Designing a minibinder for a Lactobacillus YolD-like family protein

Target, a YolD-like family protein from Lactobacillus, possibly one domain of it: MKNSLKKIYHYLFDYDNNKPDGTNQYSSEILTLLTMAMHNQKYVLVTFQDGQSEIGQVNQQLSAQKFILRSTNQKLLHIVDINYLLRVDLA

Starting binder: MSIEEFRVSLRKFIKEAKARGYSDKDVKEFLRAVLEVFEEEGEVVVAKLLTKPPSPKEKELGENNGVLAIPKNVDPKLYEEIRKALKEAISQ

All structures here are computed, and the effect of each replacement is inferred from those predictions rather than measured.

What happens when Glu41Asp is made in the second helix of the starting binder, the initial parent sequence?

Prediction: Computed binding is essentially unchanged, so the parent sequence stays. Glu41 forms a salt bridge with target Arg70, whereas the shorter Asp41 pairs with target Lys75. One charge pair appears to stand in for the other.

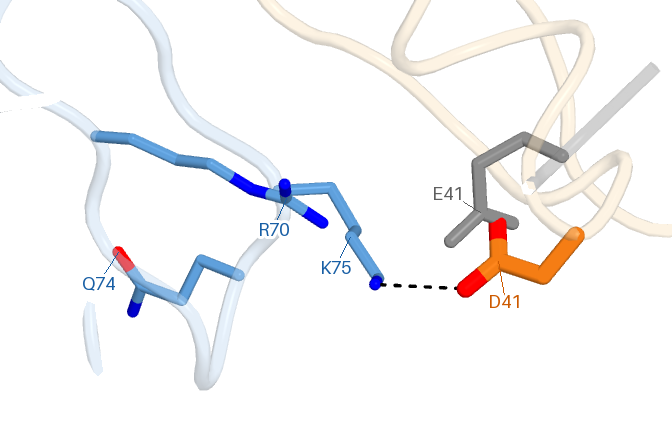
Glu41Asp, with the old side chain gray, the new one orange, and target Arg70, Gln74 and Lys75 blue. Dashes in these pictures mark polar contacts in a single prediction; the text goes by what most predictions agree on, which may be fewer bonds.

How does the binder fare with Glu43Asp+Thr51Asn, both in loops?

Prediction: The variant comes out about level and is not kept. Asp43 preserves the salt bridge to target Lys75. Thr51 rests against target Asp81, while Asn51 hydrogen-bonds to that residue's backbone and touches target Phe48, Val80 and Tyr84. These added contacts bring the pair no evident advantage.

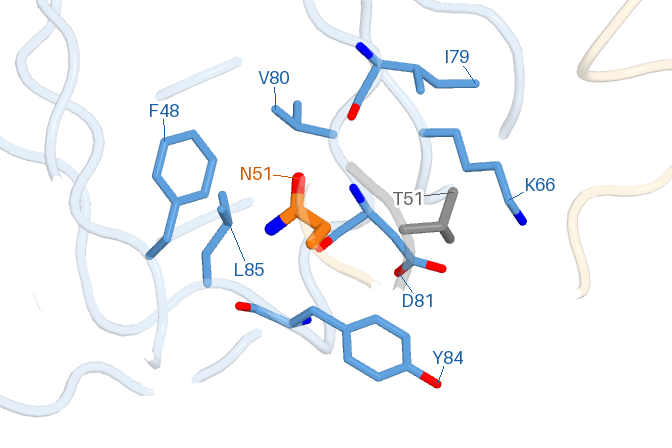
Thr51Asn among target residues including Phe48, Val80, Asp81 and Tyr84.

What does Phe30Lys do in the binder's second helix?

Prediction: The modelled interface deteriorates sharply, and the replacement is dropped. Phe30 lies against target Ile68, Leu77 and Ile79. The variant cannot be placed reliably on the target, so its contacts are unknown, but burying a charge in this hydrophobic patch is probably costly.

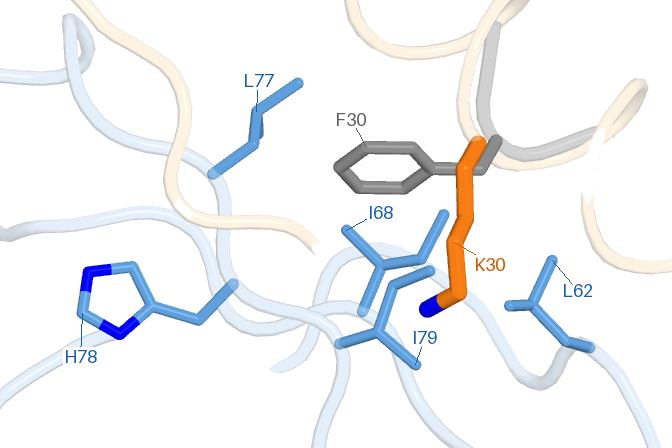
Phe30Lys, overlaid on the parent's pose, with target Leu62, Ile68, Leu77, His78 and Ile79.

What follows from Asp26Glu, in the same helix?

Prediction: Predicted binding is greatly improved, and this variant becomes the parent sequence. Asp26 only grazes target Leu62, Ser63 and Lys66. Glu26 settles against the latter two, with a hydrogen bond to Ser63 and a salt bridge to Lys66. The charge is the same, so the likely benefit is the reach of one extra methylene group.

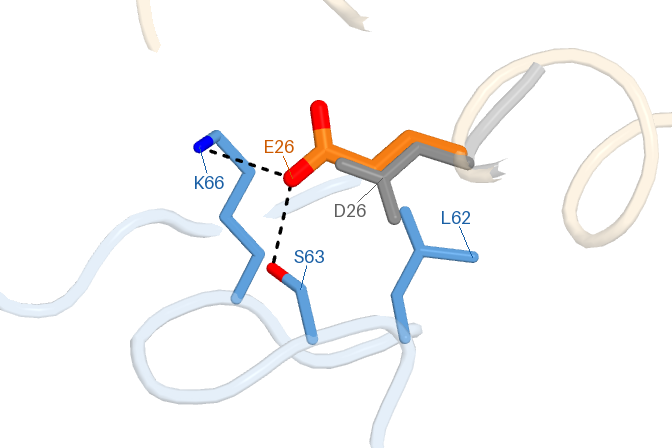
Asp26Glu beside target Leu62, Ser63 and Lys66.

How does Phe30Ile compare with this parent sequence?

Prediction: It comes out ahead in the prediction and is carried forward. Phe30 touches target Leu62, Ile68, Leu77 and Ile79, of which Ile30 keeps Leu62 and Ile79. Elsewhere, binder Leu50 gains a backbone hydrogen bond with target Ile79 and contact with Val80, and binder Pro53 meets target Tyr84. Packing is lost between binder Glu26 and target Ser63 and Lys66, and between binder Val34 and target Leu77. A smaller side chain that remains hydrophobic may let the binder's loop settle closer.

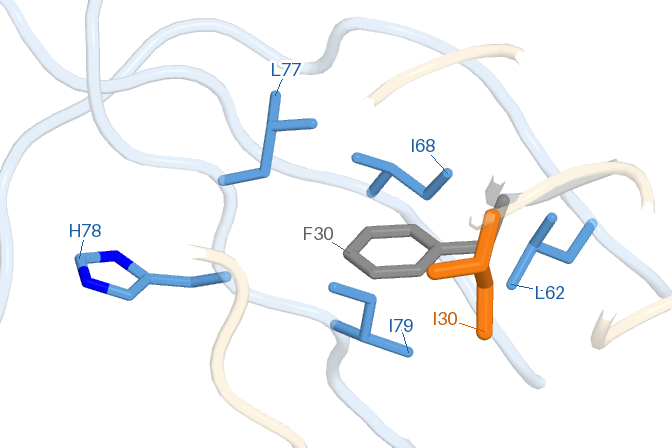
Phe30Ile with target Leu62, Ile68, Leu77, His78 and Ile79.

What is the effect of Gly21Gln, in a binder loop?

Prediction: The modelled interface holds steady, and glycine stays. Either residue only skims target Lys66, and renewed packing of binder Glu26 against target Ser63 makes no clear difference.

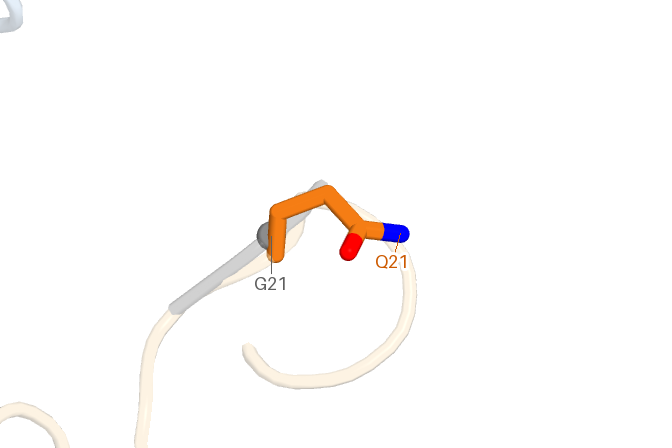
Gly21Gln, with no target residue near enough to be drawn.

What about Lys48Arg, in the binder's first strand?

Prediction: Predicted binding is unchanged, and lysine is retained. Arg48 gives up a contact with target His78 but keeps the backbone hydrogen bonds to target Leu77 and Ile79. This position seems to contribute mainly through its backbone.

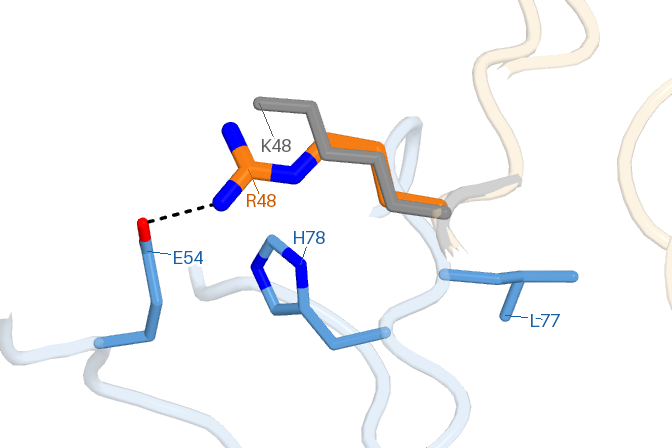
Lys48Arg near target Glu54, Leu77 and His78.

What happens when Glu43Gln removes a charge from a binder loop?

Prediction: The trial ends roughly even, leaving the parent sequence in place. Gln43 loses the salt bridge to target Lys75, and binder Glu41 also stops packing there, while binder Glu26 regains packing with target Ser63. That salt bridge looks dispensable, as charge pairs exposed to water often are.

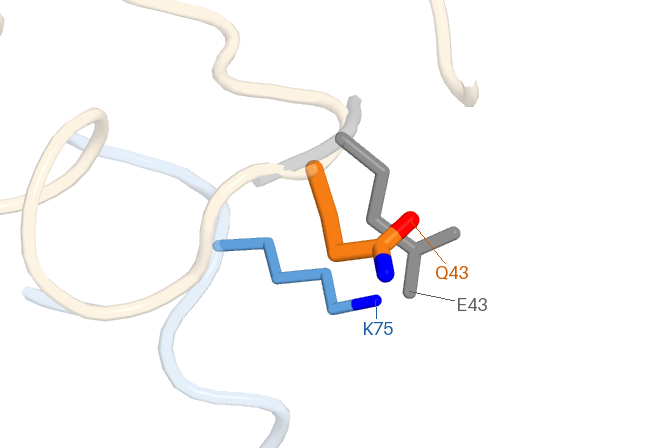
Glu43Gln next to target Lys75.

How does Ala33Thr, in the binder's second helix, turn out?

Prediction: It is neither ahead nor behind and is set aside. Ala33 hardly reaches the target, whereas Thr33 hydrogen-bonds to target Gln60 and leans on Ile68 and Leu77. Binder Glu26 gains packing with target Ser63, but binder Pro53 leaves target Tyr84, so gains and losses may cancel.

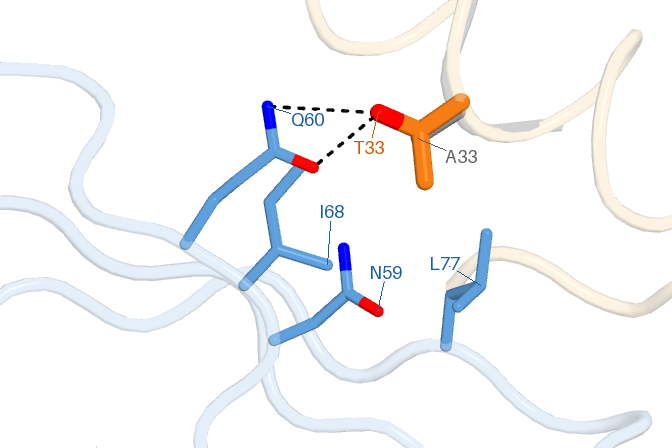
Ala33Thr with target Asn59, Gln60, Ile68 and Leu77.

What comes of Glu43His+Leu49Glu, in a binder loop and the first strand?

Prediction: Predicted binding is reduced, and neither replacement is kept. His43 touches target Lys75 without the former salt bridge. Leu49 sits against target Ile79, but Glu49 finds no lasting partner. The strand pairing also slips: binder Val46 loses its backbone bonds to target Lys75 and Leu77 and its contact with Leu76, and binder Val45 takes over only the Lys75 and Leu76 interactions. Binder Gly21 gains a backbone hydrogen bond to target Lys66. Since position 43 tolerates losing its charge, placing an acid beside hydrophobic Ile79 is the likelier cause, though this trial does not isolate it.

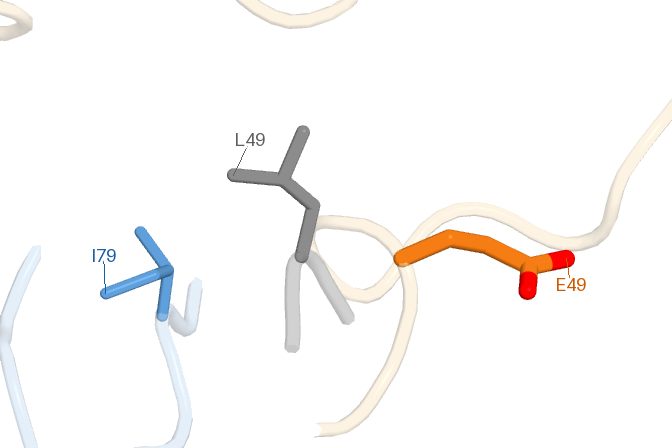
Leu49Glu beside target Ile79.

What comes of Val44Gly+Leu50His, in that strand and the loop after it?

Prediction: The modelled interface improves, and both replacements enter the parent sequence. Position 44 only brushes target Lys75, before and after. His50 keeps leucine's contacts with target Phe48, His78 and Val80 and its backbone bond to Ile79, adding packing against Ile79 and a hydrogen bond to His78. Binder Lys48 loses its contact with target His78. A ring that can both pack and hydrogen-bond plausibly suits this partly polar patch, but Gly44 may share the credit.

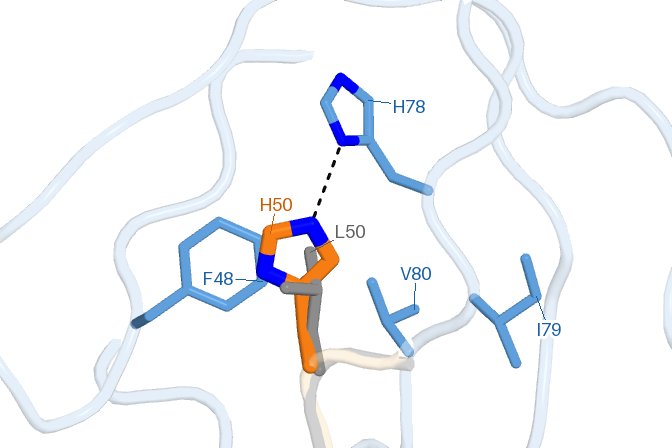
Leu50His with target Phe48, His78, Ile79 and Val80.

How does Glu43Gln behave in this new parent sequence?

Prediction: Expected binding is again unchanged, and glutamate remains. Here Glu43 makes only glancing contact with target Lys75, and the hydrogen bond that Gln43 forms to it brings no clear gain.

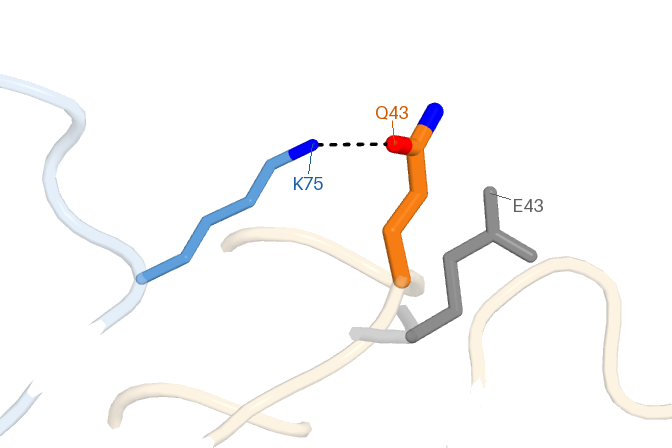
Glu43Gln and target Lys75.

Where does Glu29Lys+Thr51Gly, in the second helix and a loop, leave the binder?

Prediction: It stands about level with the parent sequence, which is retained. Glu29 lies at the fringe of target Gln60, Leu62 and Ile68, while Lys29 rests on Leu62 and hydrogen-bonds to its backbone. Of Thr51's faint contacts with target Ile79, Asp81 and Tyr84, Gly51 keeps only the last. The two effects could be small or offsetting.

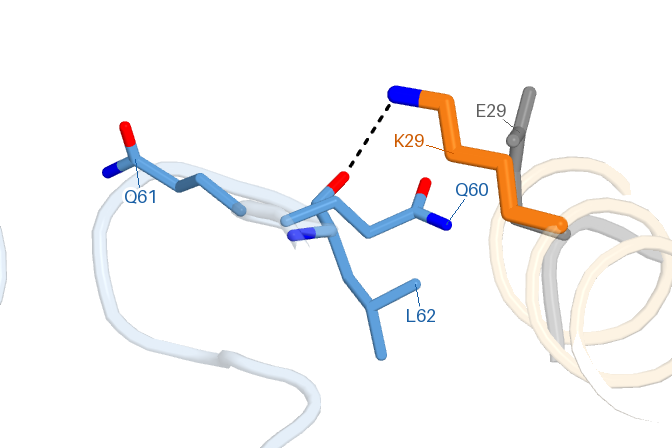
Glu29Lys near target Gln60, Gln61 and Leu62.

What does Glu41Tyr do in the binder's second helix?

Prediction: Modelled binding stays much the same, and tyrosine is not adopted. Tyr41 loses the salt bridge to target Arg70, stays against Lys75 and also reaches Gln74. Either packing compensates or the salt bridge matters little.

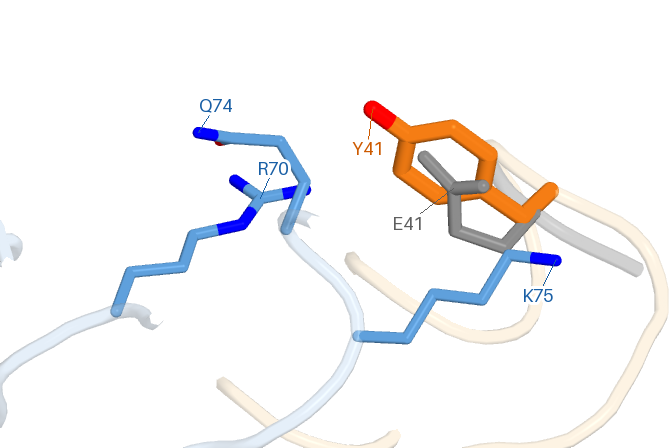
Glu41Tyr with target Arg70, Gln74 and Lys75.

How does Ala47Ile+Thr51Trp fare, in the binder's first strand and the following loop?

Prediction: The pair comes out behind in the prediction and is discarded. Ala47 lightly touches target Leu77 and Ile79, and Ile47 sits more firmly on Ile79. Trp51 loses threonine's faint contacts with target Ile79 and Asp81 and merely skims Tyr84, while binder Glu41 stops packing against target Lys75. Added bulk may be awkward here, but the contacts do not clearly explain the result or single out either replacement.

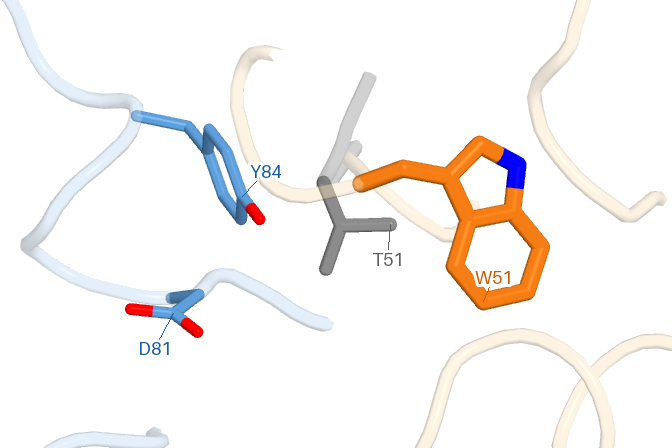
Thr51Trp beside target Asp81 and Tyr84.

What happens when Glu40Arg reverses a charge in the binder's second helix?

Prediction: Predicted binding is about the same, and the parent sequence stands. Glu40's salt bridge with target Arg70 disappears, and Arg40 only grazes target Gln74. Arg70 also loses its salt bridge with binder Glu41 and its packing with binder Val37, which suggests that the interface depends little on it.

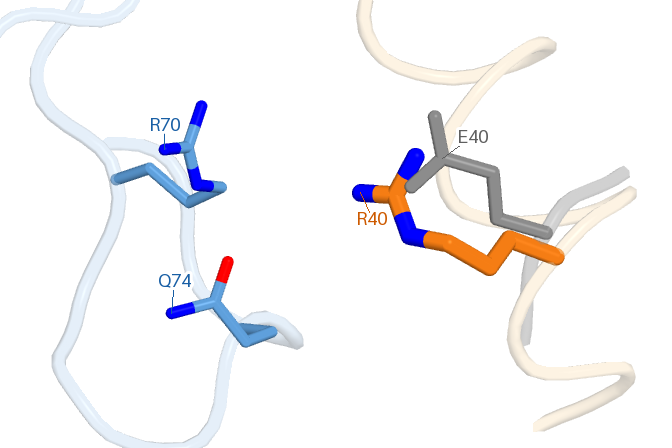
Glu40Arg near target Arg70 and Gln74.

The best design of the series carries Asp26Glu+Phe30Ile+Val44Gly+Leu50His and comes out far ahead of the start, with a confidently predicted interface.

Its sequence: MSIEEFRVSLRKFIKEAKARGYSDKEVKEILRAVLEVFEEEGEGVVAKLHTKPPSPKEKELGENNGVLAIPKNVDPKLYEEIRKALKEAISQ

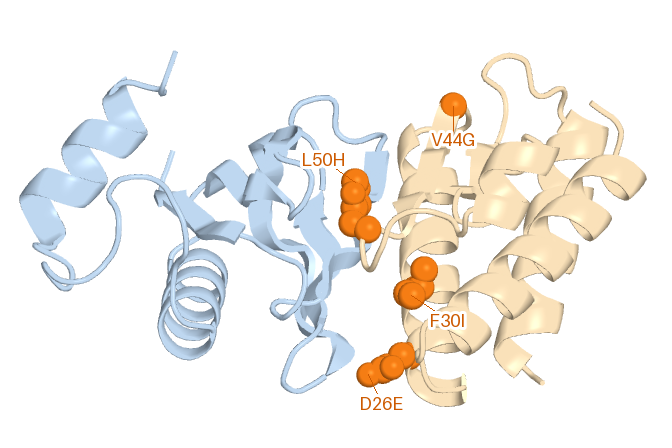
The final complex, with the target pale blue, the binder pale orange and the side chains that differ from the start as orange spheres.

What does this target want from a binder?

The predictions favor a strand that pairs with target Lys75, Leu77 and Ile79 through the backbones of binder Val46 and Lys48. Hydrophobic packing surrounds it, with binder Tyr22, Ile30 and Leu49 gathered on target Ile79. At binder position 30, isoleucine is preferred to phenylalanine. Position 26 favors glutamate, long enough to engage target Ser63 and Lys66. Histidine at 50, tested only alongside Gly44, combines packing on target Phe48 and Val80 with a hydrogen bond to His78.

The predictions argue most strongly against lysine at binder position 30. An acid at 49 and added bulk at 47 and 51 are also suspect, although that evidence comes from paired replacements. Binder positions 40, 41 and 43 tolerate varied side chains, and their salt bridges to target Arg70 and Lys75 appear to add little to predicted binding.